The target is a DUF1659 domain-containing protein from Bacillota: MKTVEKVKLKVSFTINDGEKNVNKSKTYSSINSSASDENLKKAGDAVLTLIEGNNKNVYRIEEAILD

The starting design is a 94-residue minibinder: MSKEEAIKAFKNAGLNKLAKLLEMSGNTESIMKKQSKIFEKAEKDPKALKKPSKDQLAAYFIYQGESDEKKEDAVNNDSVLSEKEKEEFRKILQ

This is the structural model for those sequences.
């Protein structure tokens, strides 16, 4: 059983800097620990639709106590 | 995804600063779609965003995430923003 203490949103994507493909990620803290995967996916998609790139993914990052 | 849906998605996730940044600007979505390469350069060299407009700066702050401590300096040093626009950003970032 785990107790989730902290949740972060991470997005990843690939951009072309004019010469090569570069893999990037951005992490957003201040997430409601009760936010559903659906809530986080929509928030991550809101960020990612604003980026001209490919290989776009959304991650939920949890820090939890194992009971 | 519409602007209203994006704002709601940010709020539902707890990303209130991102929601406010998106609310304050009229063209943030259009700018972000076209300028991610410039925003990537600006992370390495802040001068790559030469005299950003309000909408461009709001888009950049959404791109950077919430952990960048130097956003307030970027606002204060921007010669294109009016004092009213600078105060809008300061309230969001505090």
């Amino acid at each position: 059983m785990k107790t989730v203490e902290k949740v972060k949103l991470k997005v990843s994507f690939t951009i072309n800097d004019g010469e090569k493909n570069v893999n990037k990620s951005k992490t957003y803290s201040s997430i409601n620990s009760s936010a559903s995967d659906e809530n986080l996916k929509k928030a991550g998609d809101a960020v990612l639709t604003l980026i001209e790139g490919n290989n776009k993914n959304v991650y939920r990052i949890e820090e939890a106590i194992l009971d | 995804m519409s602007k209203e849906e994006a704002i709601k998605a940010f709020k539902n996730a707890g990303l209130n600063k991102l929601a406010k940044l998106l609310e304050m600007s009229g063209n943030t979505e259009s700018i972000m779609k076209k300028q991610s390469k410039i925003f990537e350069k600006a992370e390495k060299d802040p001068k790559a965003l030469k005299k950003p407009s309000k909408d461009q700066l709001a888009a950049y702050f959404i791109y950077q995430g919430e952990s960048d401590e130097k956003k307030e300096d970027a606002v204060n040093n921007d010669s294109v923003l009016s004092e009213k626009e600078k105060e809008e950003f300061r309230k969001i970032l505090q």

The site spans a target helix bearing Lys42, Ala43, Ala46, Val47 and Leu50, strands bearing Phe13, Ile15, Lys24, Lys26 and Tyr28, and loop residues including Ile31, Asn32 and Ile51. All structures here are computed, and each mutation's effect is judged from a prediction of the interface, not from measurement. Mutations are always in the binder, and each trial is compared with the parent, the best design so far.

## Trial 1: A13E

Ala13, in the binder's first helix, makes a backbone-to-backbone hydrogen bond with target Asn32. Glutamate here is predicted to be severely damaging. The bond survives, and Glu13 even adds packing and a hydrogen bond with target Asn39. A likely cost is placing a charge near the target's nonpolar Ile31, Leu40 and Ala43.

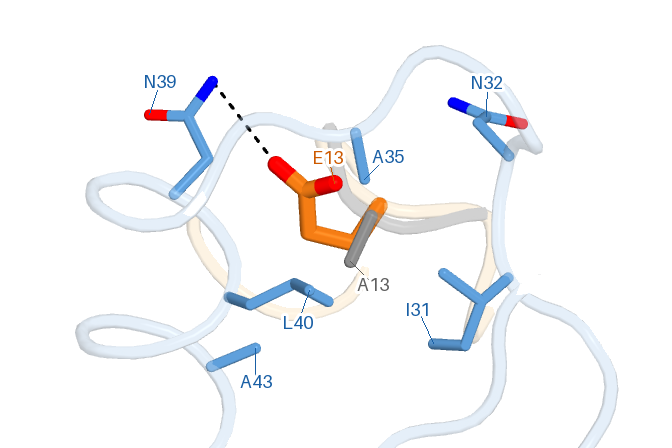
A13E near target Ile31, Asn32, Asn39 and Leu40, with the old side chain gray, the new one orange and target residues blue. Here and below, any dashes link polar atoms that lie close in one sampled model; the text goes by what most predictions agree on, which may be fewer bonds.

## Trial 2: E40K and E66Q

Glu40, in the binder's third helix, lies against target Ile15 and forms a salt bridge with Lys24, while loop residue Glu66 grazes target Tyr28 and Ser29. The pair is predicted to be tolerated, with no gain, so the parent stays. Lys40 keeps only the Ile15 contact, and Gln66 remains peripheral. The salt bridge appears dispensable.

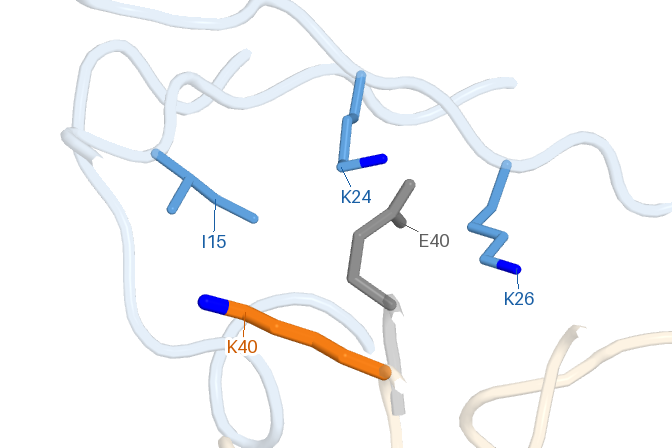
E40K with target Ile15, Lys24 and Lys26.

## Trial 3: Y63F

Binder loop residue Tyr63 rests on target Phe13, Lys26 and Ile51, and its backbone hydrogen-bonds to Tyr28. Removing its hydroxyl is computed to be neutral. Phe63 loses the Phe13 contact but keeps the rest, suggesting that the hydroxyl contributes little.

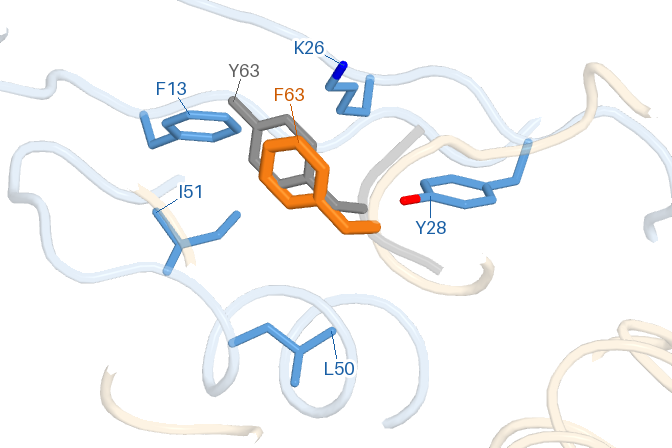
Y63F among target Phe13, Lys26, Tyr28 and Ile51.

## Trial 4: A9R, F10Y and E66R

In the first helix, Ala9 touches target Lys42, and Phe10 covers target Ala43, Ala46 and Val47. Glu66 sits at the interface's edge. Together the mutations are computed to be highly unfavorable, and the model cannot place the binder reliably. Arg9 might be repelled by target Lys42, but no single mutation can be blamed.

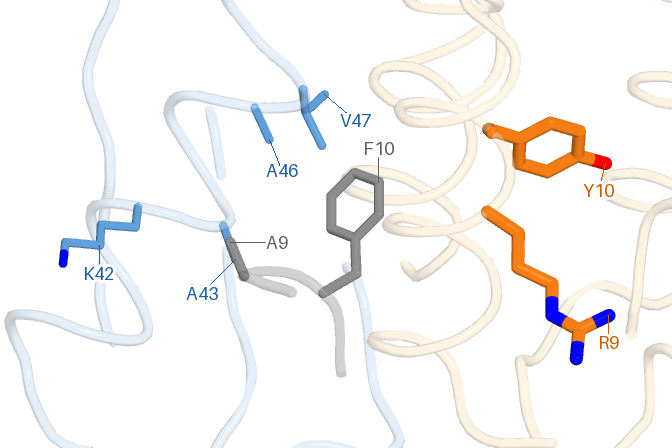
F10Y and A9R, overlaid on the parent's pose, with target Lys42, Ala43, Ala46 and Val47.

## Trial 5: A13W, E43Q and Y63R

Ala13 bonds to target Asn32, Glu43 in the third helix pairs with target Lys26, and Tyr63 lies on target Phe13, Lys26 and Ile51. This combination is predicted to be very damaging, leaving no trustworthy binding arrangement. Tryptophan may be too bulky for position 13, and Arg63 would bring a positive charge beside target Lys26.

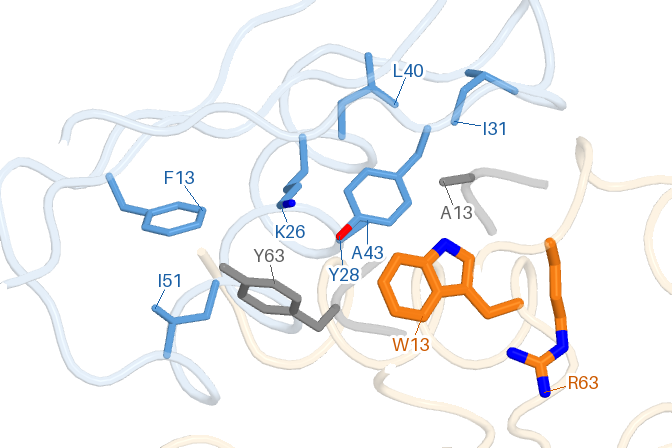
A13W and Y63R, overlaid on the parent's pose, with target Phe13, Lys26, Ile31, Leu40 and Ile51.

## Trial 6: G14N and E40W

Gly14, in a binder loop, skims target Ser30 and Asn32, while Glu40 meets target Ile15 and Lys24. The prediction is essentially unchanged, and neither mutation is kept. Asn14 hydrogen-bonds to the backbone of target Ser30 and touches Asn32, and Trp40 spreads over target Ile15, Asp17 and Lys24. Position 40 seems roomy, but added contacts need not improve a design.

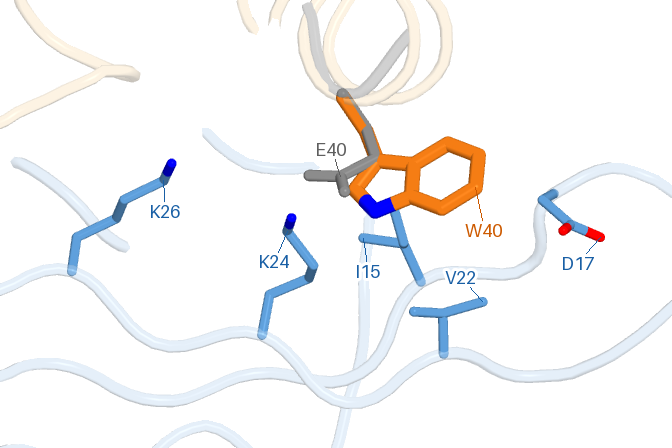
E40W with target Ile15, Asp17, Val22 and Lys24.

## Trial 7: M1W and G14N

The binder's N-terminal Met1 leans on target Lys42, Asp45 and Ala46, and Gly14 lies lightly against the target's Ser30 and Asn32. The result is computed to be unfavorable. Trp1 moves along the target helix to Thr49 and Leu50, while Asn14 repeats its earlier contacts. Since G14N was part of a tolerated pair, suspicion falls on the tryptophan, which abandons methionine's patch.

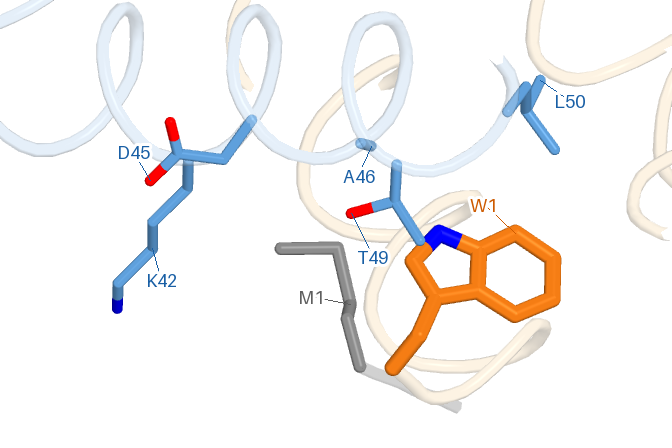
M1W along target Lys42, Asp45, Ala46, Thr49 and Leu50.

## Trial 8: F10L, A13L and M32L

Phe10 covers target Ala43, Ala46 and Val47, Ala13 bonds to target Asn32, and Met32 in the third helix touches target Leu50. The three leucines are predicted to be damaging. Leu10 hardly reaches the target helix, and Leu32 keeps the Leu50 contact. Leu13 retains its backbone bond and nestles among target Leu9, Ile31, Asn39, Leu40 and Ala43. Losing the ring at position 10 may outweigh this packing, or Leu13 may crowd its pocket.

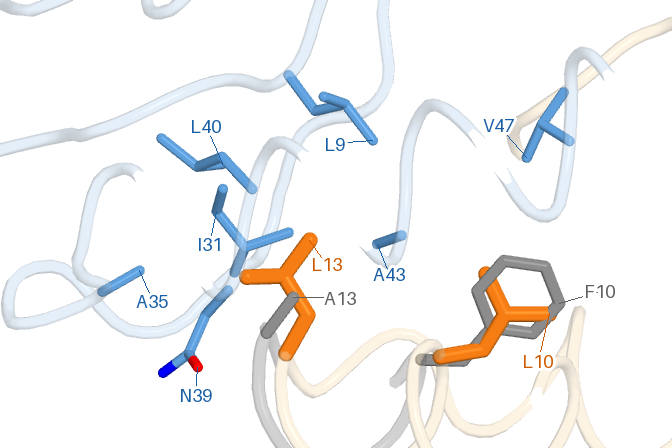
A13L and F10L with target Leu9, Ile31, Leu40, Ala43 and Val47.

## Trial 9: E40D and I62P

Glu40 contacts target Ile15 and Lys24, and Ile62, in the fourth helix, hydrogen-bonds through its backbone to target Tyr28. The change is computed to be strongly unfavorable, and the binder's placement becomes uncertain. Position 40 has accepted very different residues, so the likelier cause is proline distorting the helix.

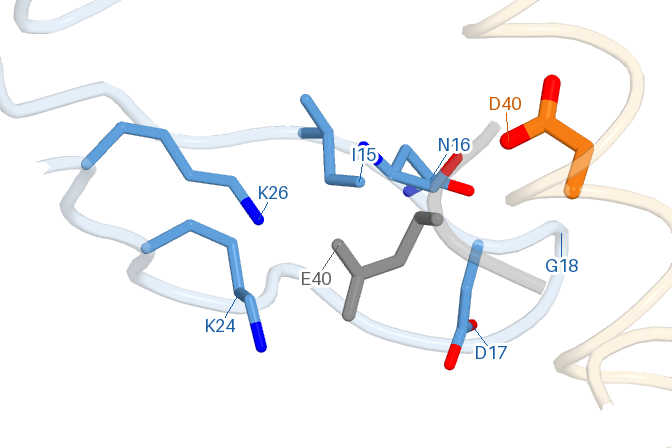
E40D, overlaid on the parent's pose, with target Ile15, Asp17, Lys24 and Lys26.

## Trial 10: K34R and E43M

Both positions are in the third helix, where Lys34 brushes target Glu52 and Glu43 forms a salt bridge with target Lys26. The mutations are predicted to be tolerated but bring no advantage. Arg34 and Met43 make only glancing contact. Binder Glu40 leaves target Ile15 and pairs with Lys26, perhaps compensating for the lost bridge.

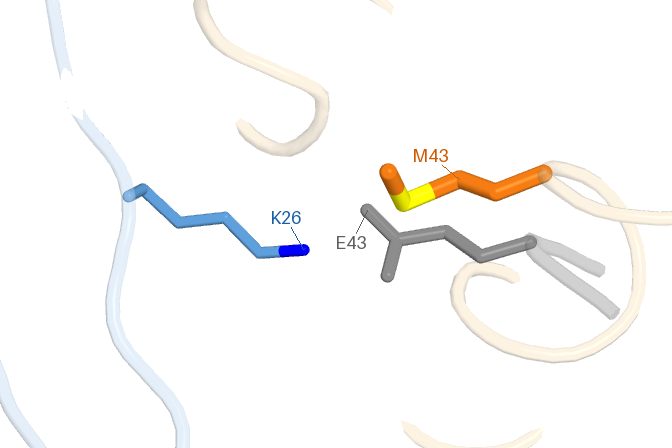
E43M beside target Lys26.

## Trial 11: K34R

The mutation at Lys34, which only just reaches target Glu52, now comes alone. Its computed effect is negligible, and the parent is retained. Arg34 has no lasting target contact. Binder Glu40 again trades target Ile15 for Lys26, so that shift does not require E43M.

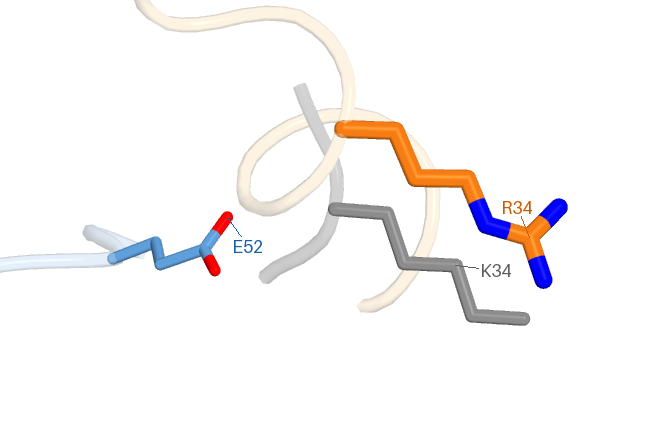
K34R near target Glu52.

## Trial 12: F10Y, N12V and T28I

Phe10 lies on target Ala43, Ala46 and Val47, and Asn12 hydrogen-bonds through its backbone to target Asn32. Thr28, in the third helix, has no consistent partner. This set is predicted to be advantageous and becomes the parent.

Tyr10 keeps the ring's packing and adds a hydrogen bond to the backbone of target Ala46. Val12 preserves its backbone bond and gains contact with target Asn39, while Ile28 grazes target Leu50. Elsewhere, binder Lys33 meets target Glu52 and binder Glu40 pairs with target Lys26. Adding contacts while preserving old ones plausibly helps, though credit cannot be divided. Evidently F10Y is not harmful in every setting, despite trial 4.

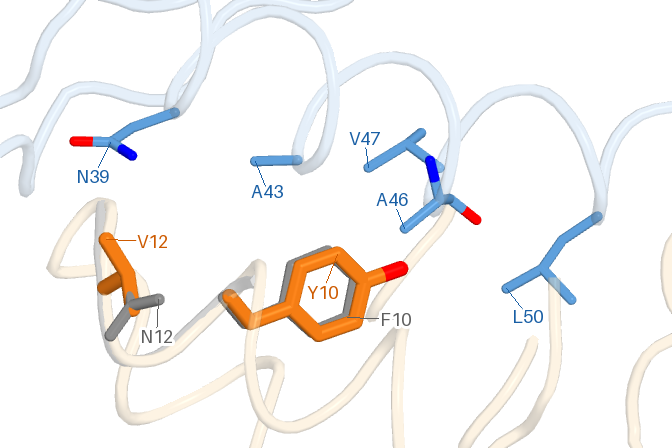
F10Y and N12V with target Asn39, Ala43, Ala46 and Val47.

## Trial 13: A13P and G65A

Ala13 holds its backbone bond with target Asn32, and loop residue Gly65 skims target Thr27 and Tyr28. The pair is predicted to be severely damaging, with no dependable model of the complex. Proline lacks an amide hydrogen and may deform the helix beside target Asn32, although Ala65 could also contribute.

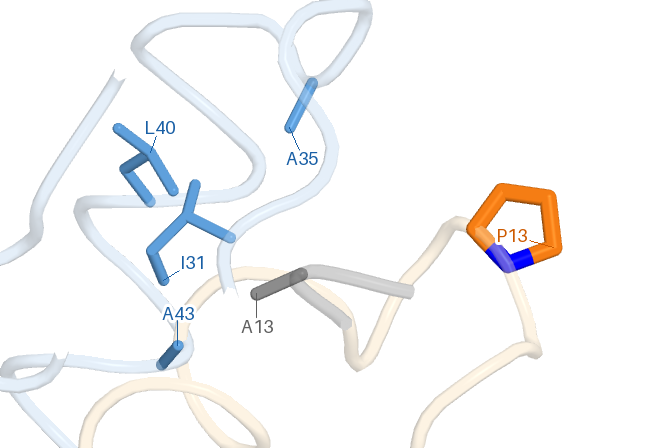
A13P, overlaid on the parent's pose, with target Ile31, Ala35, Leu40 and Ala43.

## Trial 14: E40M and Q64P

Glu40 now forms salt bridges with target Lys24 and Lys26, while loop residue Gln64 makes only slight contact with target Lys26. The outcome is computed to be favorable, and both mutations are carried forward.

Met40 lies across target Ile15, Asp17 and Val22, and Pro64 settles against target Phe13, Lys26, Val47 and Ile51. The surroundings rearrange: binder Tyr63 leaves target Phe13, binder Ile62 loses its bond to target Tyr28, and binder Glu43 switches from target Lys26 to Lys24. Binder Lys37 also reaches target Gly18. Better coverage of nonpolar surface probably outweighs the lost polar bonds, but neither mutation is tested alone.

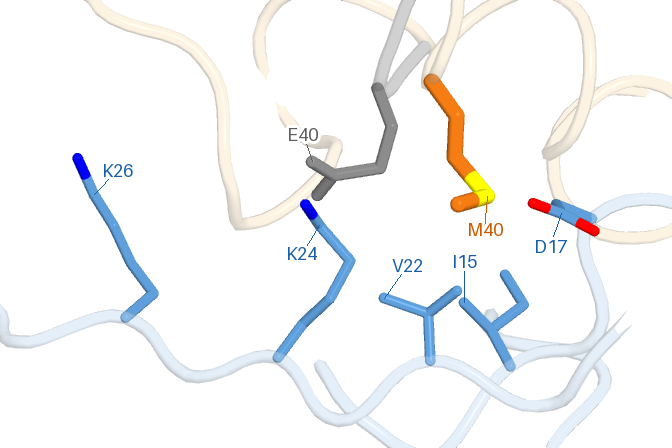
E40M with target Ile15, Asp17, Val22, Lys24 and Lys26.

## Trial 15: G65S

Gly65, following the new proline, lightly touches target Lys26. Serine is predicted to be tolerated, without enough benefit to replace the parent. Its backbone hydrogen-bonds to target Lys26, so glycine appears inessential in this version of the loop.

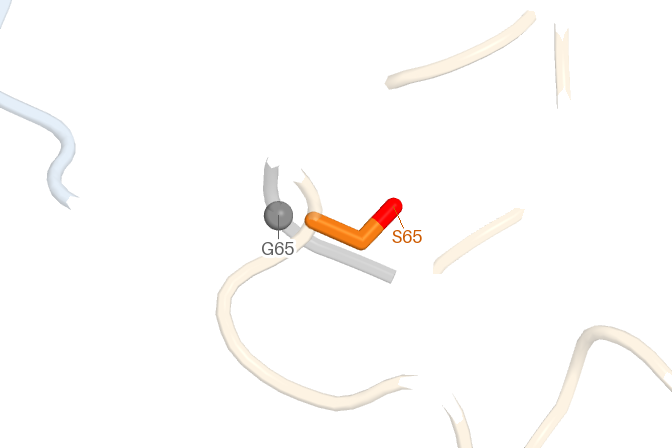
G65S, with no target residue near enough to be drawn.

## Trial 16: E66D

Glu66, in the same loop, now grazes target Lys26. Shortening it to aspartate is predicted to be advantageous, giving a new parent. Asp66 has no persistent target contact, though binder Met40 gains packing against target Lys24. The contacts do not readily explain the gain, which may come from the loop's shape.

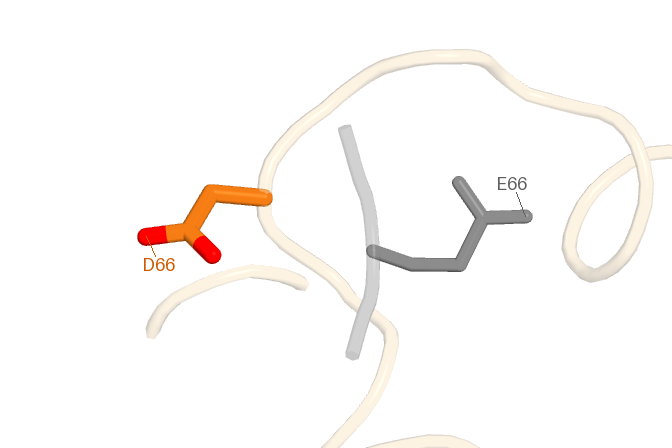
E66D, with no target residue within drawing range.

## Trial 17: E29Y

Glu29, in the third helix, rests against target Leu50. Tyrosine here is computed to be highly unfavorable. Tyr29 still touches Leu50, but binder Lys33 loses that residue, and binder Lys37 loses target Asp17 and Gly18. The ring may push the helix out of position, disturbing contacts one and two turns away.

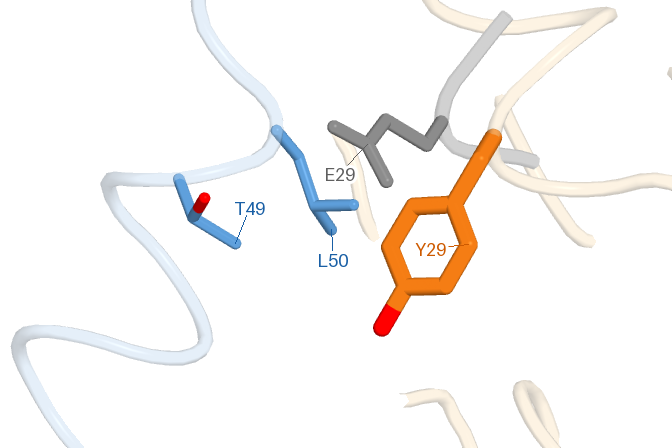
E29Y beside target Thr49 and Leu50.

## Trial 18: L15F, E29K and Y63V

Binder loop residue Leu15 sits against target Tyr28 and Ile31, Glu29 touches target Leu50, and Tyr63 now only brushes target Lys24. The combination is predicted to be very damaging, and no reliable pose emerges. Phe15 may overfill its space, or Lys29 may unsettle the third helix, but the effects cannot be separated.

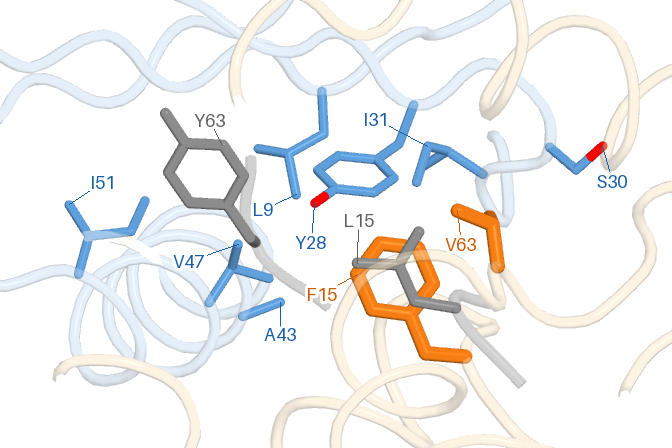
L15F and Y63V with target Leu9, Tyr28, Ile31, Val47 and Ile51.

## What the predictions favor

The best design comes from trial 16 and carries F10Y, N12V, T28I, E40M, Q64P and E66D: MSKEEAIKAYKVAGLNKLAKLLEMSGNIESIMKKQSKIFMKAEKDPKALKKPSKDQLAAYFIYPGDSDEKKEDAVNNDSVLSEKEKEEFRKILQ

Its interface is modelled with confidence and is predicted to be far better than the starting one.

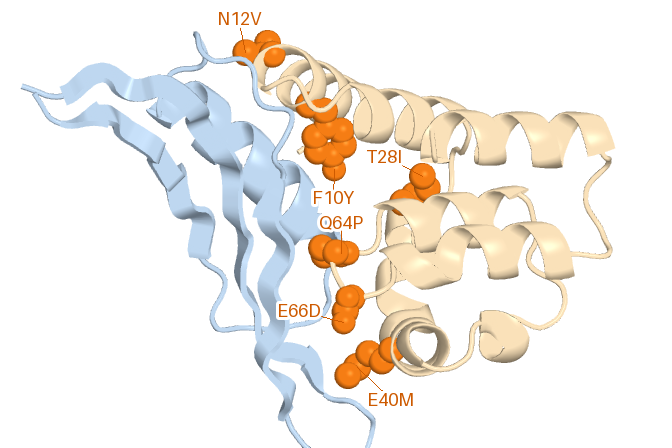
The final complex, with the target pale blue, the binder pale orange and the changed side chains as orange spheres.

Against the target's helix and Asn32 loop, the predictions favor an aromatic ring at binder position 10, with tyrosine able to bond to Ala46, and backbone hydrogen bonds from Val12 and Ala13 to Asn32. Binder Leu15 and Leu18 cover target Tyr28, while binder Glu29, Met32 and Lys33 gather around target Leu50.

Toward the strands, they favor nonpolar packing: methionine at binder position 40 over target Ile15 and Val22, together with proline at 64 against target Phe13, Val47 and Ile51. Aspartate is preferred to glutamate at binder position 66. Binder Glu43 and Asp68 pair with target Lys24 and Lys26, though the salt bridges tested proved replaceable.

The predictions argue against glutamate at binder position 13 and tyrosine at 29. More tentatively, because the mutations came in groups, they discourage other replacements for Ala13, tryptophan at 1, leucine at 10 and proline within the contacting helices.